A nanobody against a BLUF domain-containing protein

The surface that this nanobody covered on its target, a BLUF domain-containing protein from Sphingomonadales, comprised a helix, the loop following it and a neighbouring group of strands. CDR2 lay along the helix, CDR3 ran beside the strands, and CDR1 reached between them. All structures and binding outcomes described here came from computed models of the complex, and none was measured.

Target sequence: MLSLIYVSTVAPGFRTAELEALTERAAAINAANGMTGMLAYNGTHFMQLLEGEAAAVDDTLARISADPRHSGLVVIRRDSRPARECPDWTMRAFLTPLEGAGSATRLAASLPVNFAADSRVIFTSFASLPRVAA

Starting nanobody: EVQVVESGGGLVQPGGSLRLSCAASGFSFGSFIFFFGWYRQAPGNQHERVAIIFFNGGTLYPDSVKGRFTISRDNAKNTGYLQMNSLKSEDTAVYYCATAIITAGRRLHQYWGQGTQVTVSS

Residues are numbered sequentially along each chain, not by an antibody scheme, and belong to the nanobody unless identified as the target's. Each variant was built on, and compared with, the best design so far, called the incumbent.

The first mutation, p.Phe54Ser, replaced a CDR2 ring that rested on Val121, Ile122 and Ser125 of the target helix. It rendered the nanobody far less potent in predicted binding. No reliable pose emerged, probably because a small polar serine could not cover that largely hydrophobic patch.

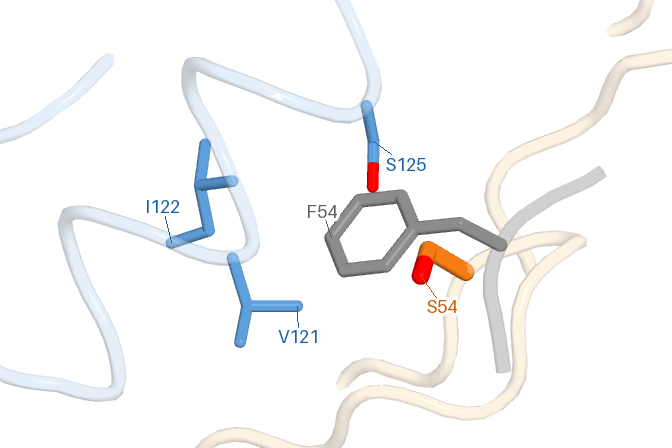
The p.Phe54Ser site with target Val121, Ile122 and Ser125, showing the old side chain in gray, the new one in orange and target residues in blue. Dashes in these pictures mark polar contacts in a single prediction; only those that persist from model to model count as bonds in the text.

Nearby, p.Asn56Val changed a residue that lay against target Ser125 and hydrogen-bonded to it. For predicted binding, the mutation was harmful. The placement of the nanobody became uncertain, plausibly because valine, though similar in size, has no side-chain group for hydrogen bonding.

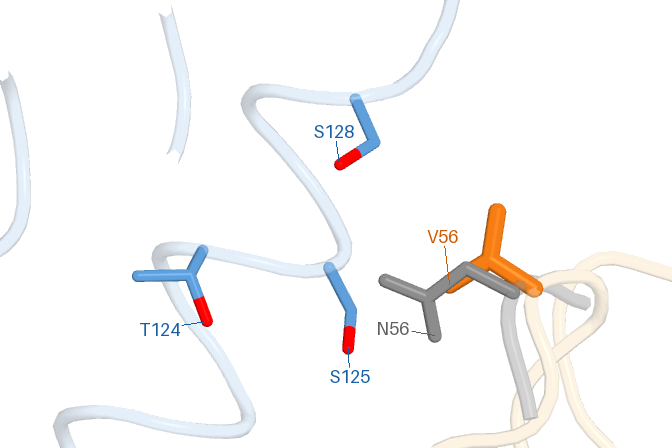
The p.Asn56Val site with target Thr124, Ser125 and Ser128.

In CDR3, p.Gln110Asp altered a residue that leaned on target Val74. The consequence was that modelled binding worsened greatly. No dependable pose was found; aspartate may have been too short, or its charge poorly suited to a nonpolar neighbour.

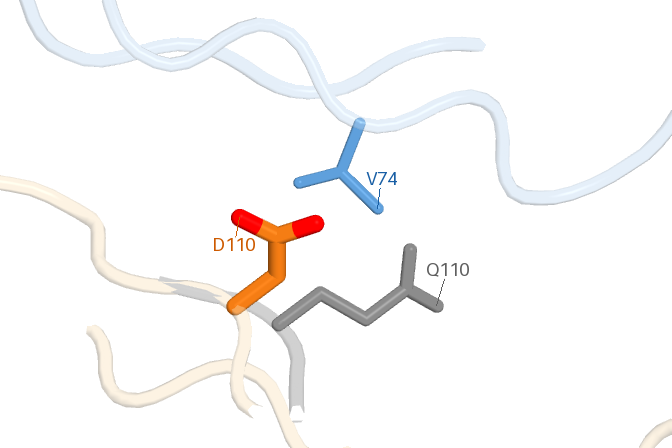
The p.Gln110Asp site with target Val74.

The variant p.Arg106Gly + p.Leu108Pro changed two CDR3 residues. Arg106 touched target Thr44 and made a backbone hydrogen bond to target His45, while Leu108 sat against target Val7 and Val74 and made one to target Thr9. As a result of the pair, much predicted affinity was lost. The complex could not be modelled with confidence. Proline lacks an amide hydrogen and glycine loosens a loop, so this variant alone could not assign the blame.

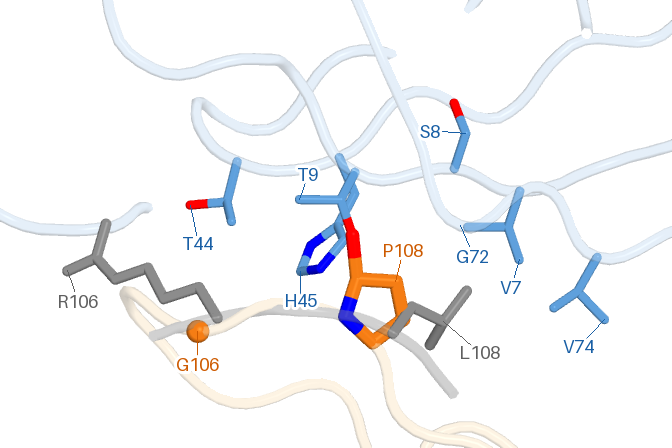
The p.Arg106Gly + p.Leu108Pro sites with target Val7, Thr9, Thr44, His45 and Val74.

With p.Ile52Asp, a charge replaced a CDR2 side chain that only grazed target Ile76. Predicted affinity afterwards stood about level with the incumbent's, and the mutation was not kept. Asp52 made no consistent target contact, suggesting a peripheral position. Phe55 and Asn56 gained backbone hydrogen bonds to target Ser125, while Asn56 lost its original bond to that residue and Arg107 lost one to target Ser71.

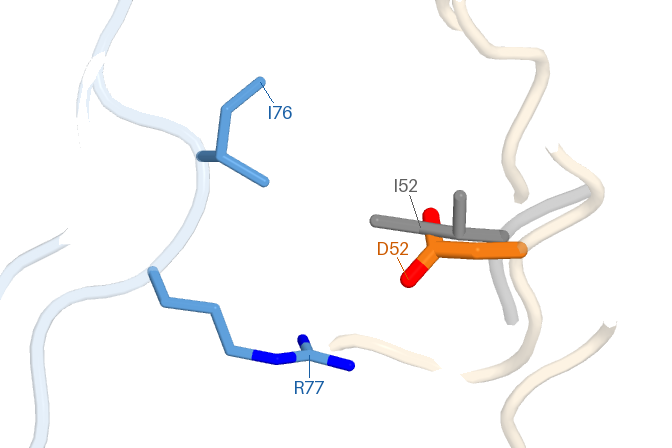
The p.Ile52Asp site with target Ile76 and Arg77.

In p.Phe35Met + p.Ile102Thr, the original CDR1 phenylalanine covered target Val74 and Ile76, and the CDR3 isoleucine met target His45 and Leu129. The pair rendered the nanobody less potent in modelled binding. Its pose was unresolved. Either the missing ring or the smaller, more polar threonine could have weakened the hydrophobic contact.

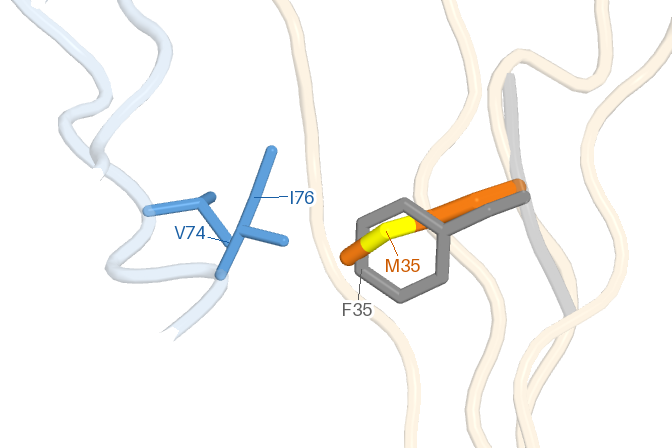
The p.Phe35Met site with target Val74 and Ile76.

The variant p.Phe54Glu + p.Phe55Tyr changed the ring on the target helix and its neighbour, which lay over target Ser128, Leu129 and Pro130. For predicted binding, this was very harmful. No trustworthy pose resulted. Burying glutamate against nonpolar residues would probably be costly, although the tyrosine's share was unknown.

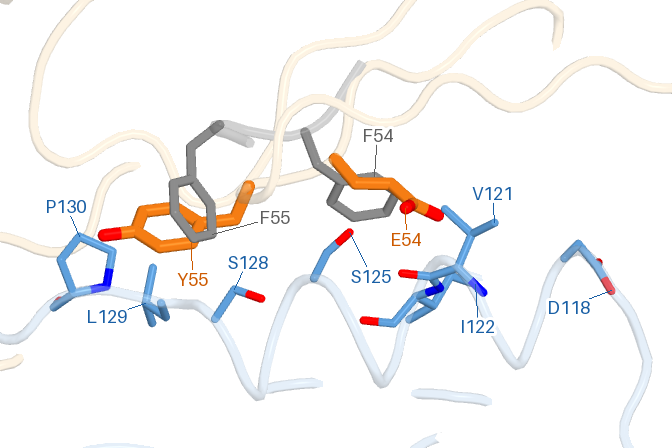
The variant p.Phe54Glu + p.Phe55Tyr laid onto the earlier design's pose, with target Val121, Ile122, Ser125, Ser128 and Leu129.

Next, p.Asn56Tyr put an aromatic ring in place of the amide bonded to target Ser125. In consequence, computed binding worsened greatly. The model settled on no clear arrangement. Together with the valine result, this suggested that the site suited a compact polar side chain.

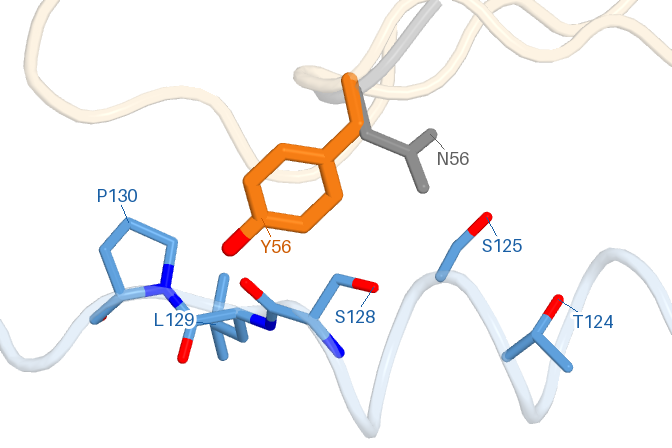
The variant p.Asn56Tyr laid onto the earlier design's pose, with target Thr124, Ser125 and Ser128.

The mutation p.Arg106Glu reversed the charge beside target Thr44 and His45. As a result, predicted affinity was lost. The pose was too uncertain for contacts to explain why, and the arginine had shown no salt bridge that the reversal would have broken.

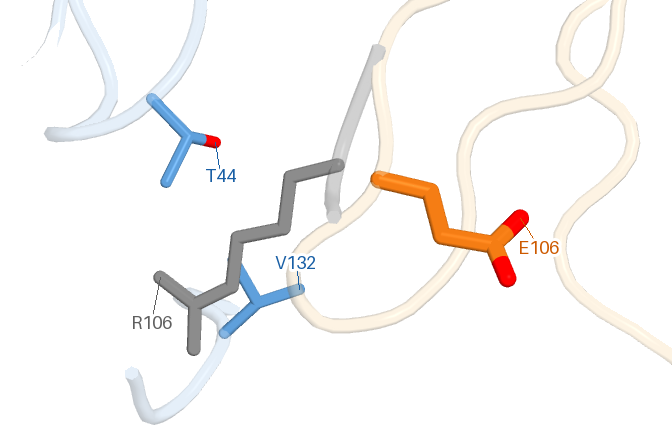
The p.Arg106Glu site with target Thr44 and Val132.

The pair p.Phe55Ala + p.Leu108Val shortened one side chain lying over target Ser128 to Pro130 and another touching target Val7 and Val74. Expected affinity stood below that of the incumbent. There was no convincing pose, and either shorter residue may have failed to reach its partners.

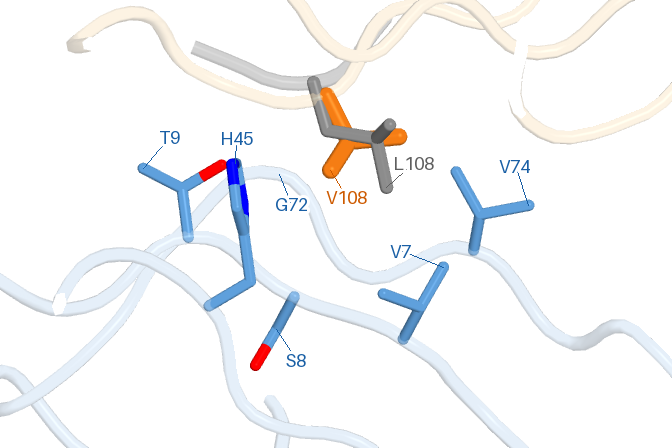
The p.Leu108Val site with target Val7, Thr9 and Val74.

On its own, p.Arg106Gly removed the side chain that touched target Thr44. It rendered the nanobody far more potent in predicted binding, and this variant became the incumbent. Gly106 kept the backbone hydrogen bond to target His45, Phe32 of CDR1 gained contact with target Leu129, and Arg107 lost its bond to target Ser71. The backbone seemed to be what counted here, and shedding a long side chain may have let the loop seat better. In hindsight, proline at 108 was the likely cause of the earlier loss with Gly106.

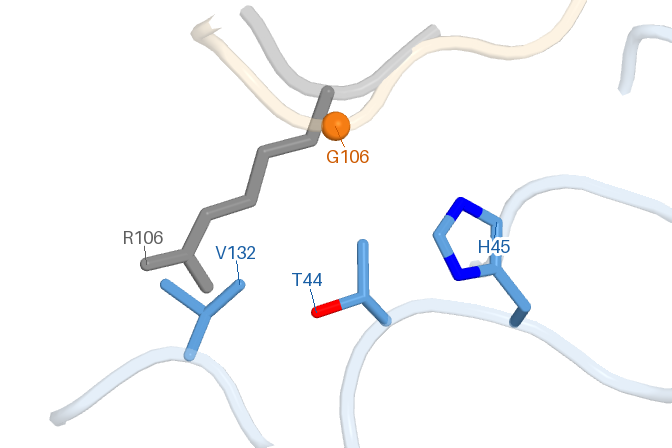
The p.Arg106Gly site with target Thr44, His45 and Val132.

On the Gly106 background, p.Phe54Trp + p.Leu108Asp enlarged the ring on the target helix and put a charge where leucine met target Val7 and Val74. For modelled binding, the pair was very harmful. The nanobody could not be placed reliably. Crowding by tryptophan and a carboxylate between valines were both plausible causes.

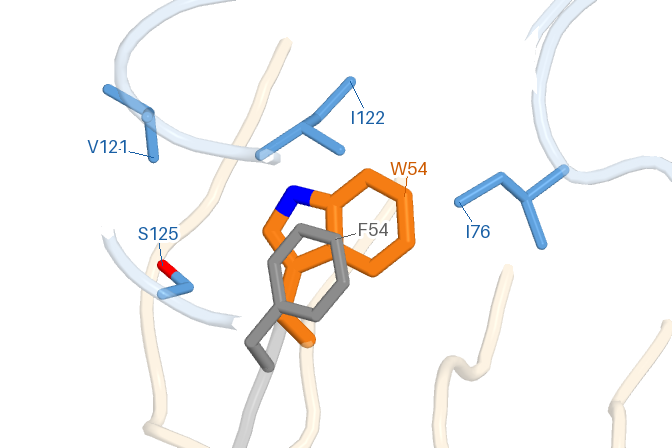
The p.Phe54Trp site with target Ile76, Val121, Ile122 and Ser125.

The variant p.Gly106Asn + p.Gln110Glu changed the glycine bonded to target His45 and the glutamine on target Val74. The consequence was that predicted binding worsened. Both contacts survived, and Asn106 also touched target Thr44. Elsewhere, Phe32 moved from target Leu129 to Val132, and Phe34 and Phe55 picked up target Ser125 and Pro130, respectively. Ile102 lost target His45, and framework Arg49 lost a salt bridge to target Asp79. Either mutation may have shifted how the whole nanobody sat.

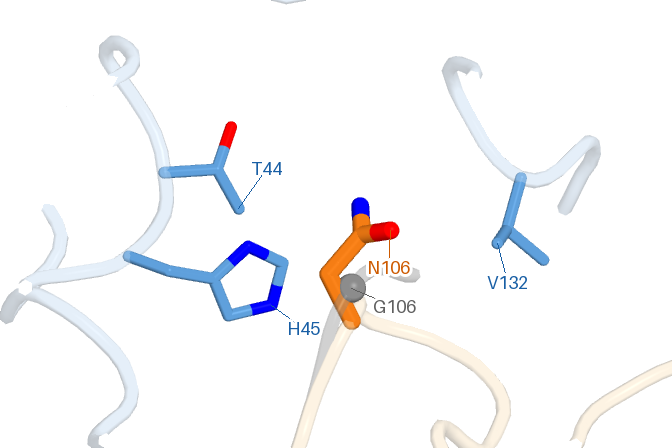
The p.Gly106Asn site with target Thr44, His45 and Val132.

In p.Phe55Ser + p.Gly106Gln, the same glycine changed along with the ring covering target Ser128 and Leu129. As a result, much computed affinity was lost. Ser55 only brushed target Leu129, and Phe32 left it. Gln106 reached target Thr44 and Val132 but lacked the backbone bond to target His45. These losses apparently outweighed new contacts from Phe34 to target Ser125 and Arg107 to target Ser71.

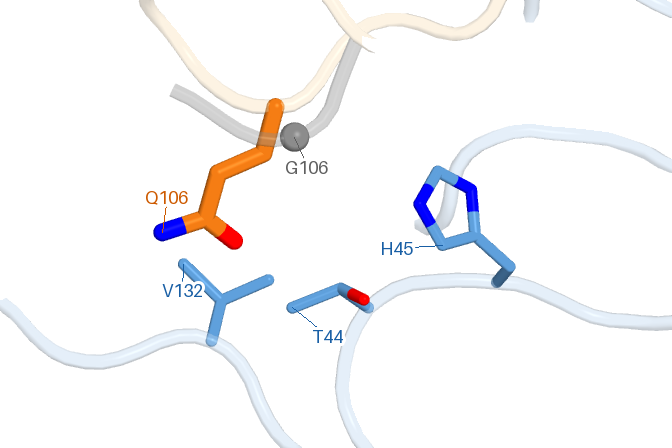
The p.Gly106Gln site with target Thr44, His45 and Val132.

The variant p.Leu60Ile + p.Gly105Ser altered a CDR2 leucine resting on target Asp118, Val121 and Ile122, and a CDR3 glycine without consistent target contact. Predicted affinity stood above the incumbent's, and both mutations were carried forward. Ile60 met the same helix residues and Ser105 found no regular partner, so the contacts did not explain the gain or show which mutation supplied it.

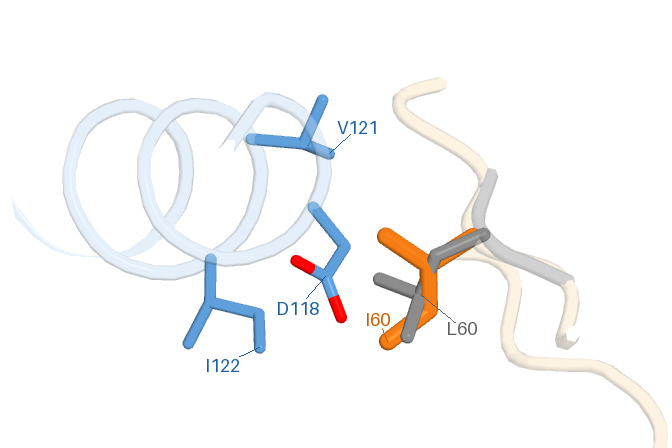
The p.Leu60Ile site with target Asp118, Val121 and Ile122.

Then p.Phe55Ile + p.Ile60Leu replaced the ring over target Ser128 and Leu129 and restored leucine where isoleucine met the target helix. This rendered the nanobody far less potent in predicted binding. Leu60 kept the same partners, but Ile55 merely skimmed target Ser125, Ser128 and Pro130. Phe32 lost target Leu129 and Arg49 its bridge to target Asp79, although Phe34 gained target Met47 and Ser125, and Arg107 bonded to target Ser71. The contacts pointed toward the missing ring, but the reversal at 60 may also have contributed.

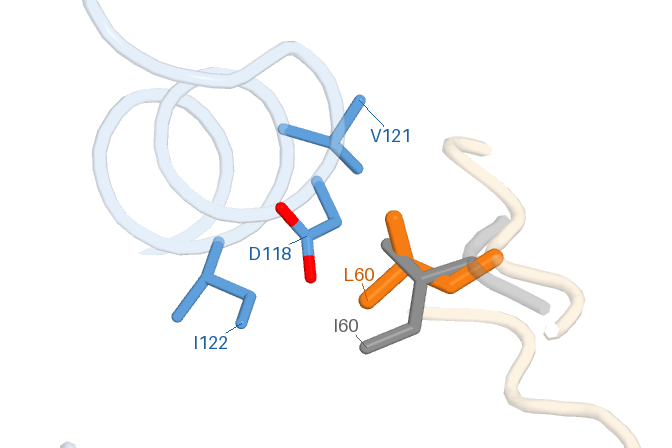
The p.Ile60Leu site with target Asp118, Val121 and Ile122.

The pair p.Phe54Ser + p.Leu108Thr put small hydroxyl-bearing residues where phenylalanine met the target helix and leucine met target Val7 and Val74. For expected binding, it was very harmful. No credible pose remained. Ser54 alone had been very damaging earlier and might have sufficed here, leaving the threonine's effect unknown.

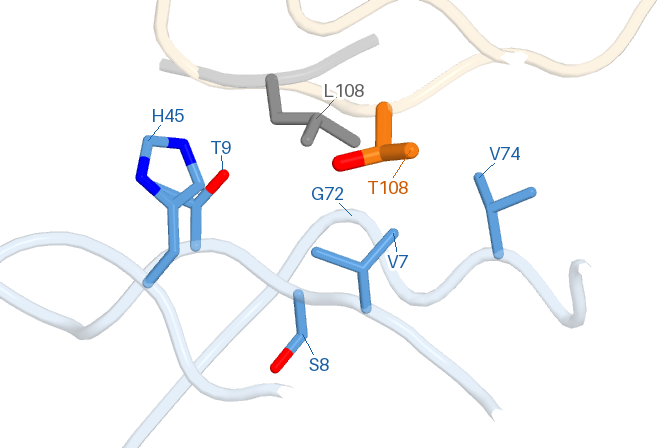
The p.Leu108Thr site with target Val7, Thr9 and Val74.

The variant p.Phe54Leu + p.Phe55Trp shrank the side chain on target Val121, Ile122 and Ser125 and enlarged the one on target Ser128 and Leu129. In consequence, predicted binding worsened greatly. Yet both kept their partners, Trp55 added target Pro130 and a hydrogen bond to the backbone of target Ser125, and Phe34 gained target Met47. The contacts did not account for the loss, though a poorer fit in shape was possible.

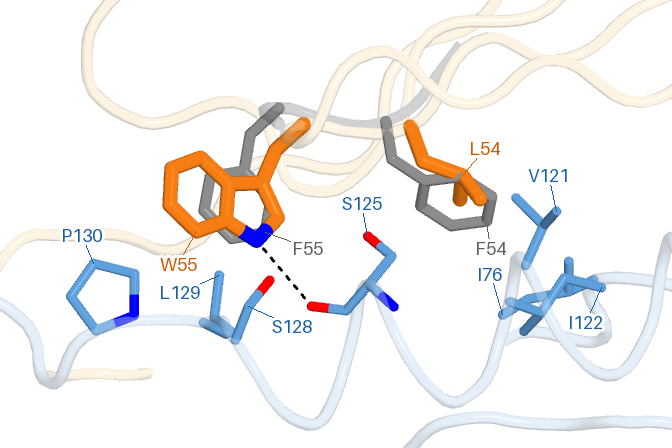
The p.Phe54Leu + p.Phe55Trp sites with target Val121, Ile122, Ser125, Ser128, Leu129 and Pro130.

The best design overall was p.Leu60Ile + p.Gly105Ser + p.Arg106Gly, which had a confidently modelled interface and was predicted to bind far better than the starting nanobody.

Final nanobody: EVQVVESGGGLVQPGGSLRLSCAASGFSFGSFIFFFGWYRQAPGNQHERVAIIFFNGGTIYPDSVKGRFTISRDNAKNTGYLQMNSLKSEDTAVYYCATAIITASGRLHQYWGQGTQVTVSS

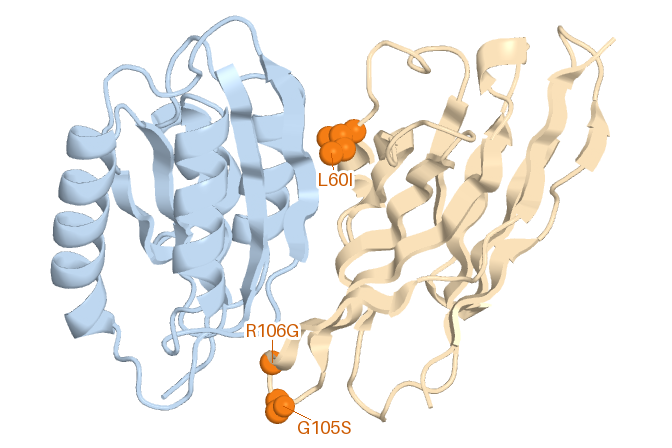
The final complex, with the target in pale blue, the nanobody in pale orange and the side chains that differ from the start as orange spheres.

Along the target helix and the loop after it, the predictions favored hydrophobic cover from Phe54, Phe55 and Ile60, with the compact, polar Asn56 bonding to target Ser125. Every variant that replaced either phenylalanine fared worse, even with another aromatic, although only p.Phe54Ser was tested alone. Phe32, Phe34 and Ile102 gathered around target Leu129, and Arg49 formed salt bridges with target Asp79 and Asp118 despite lying near target Arg81.

Along the strands, the predictions favored Phe35, Leu108 and a neutral Gln110 around target Val74, with backbone hydrogen bonds from Gly106 and Leu108 to target His45 and Thr9. Glycine at 106 was the only gain traced to a single mutation, while Ile60 and Ser105 were supported only as a pair. The models argued against small polar residues at 54, valine or tyrosine at 56, long side chains at 106 and acidic ones at 110. On the weaker evidence of paired mutations, they also argued against giving up the ring at 55 and against proline, shorter or polar residues at 108.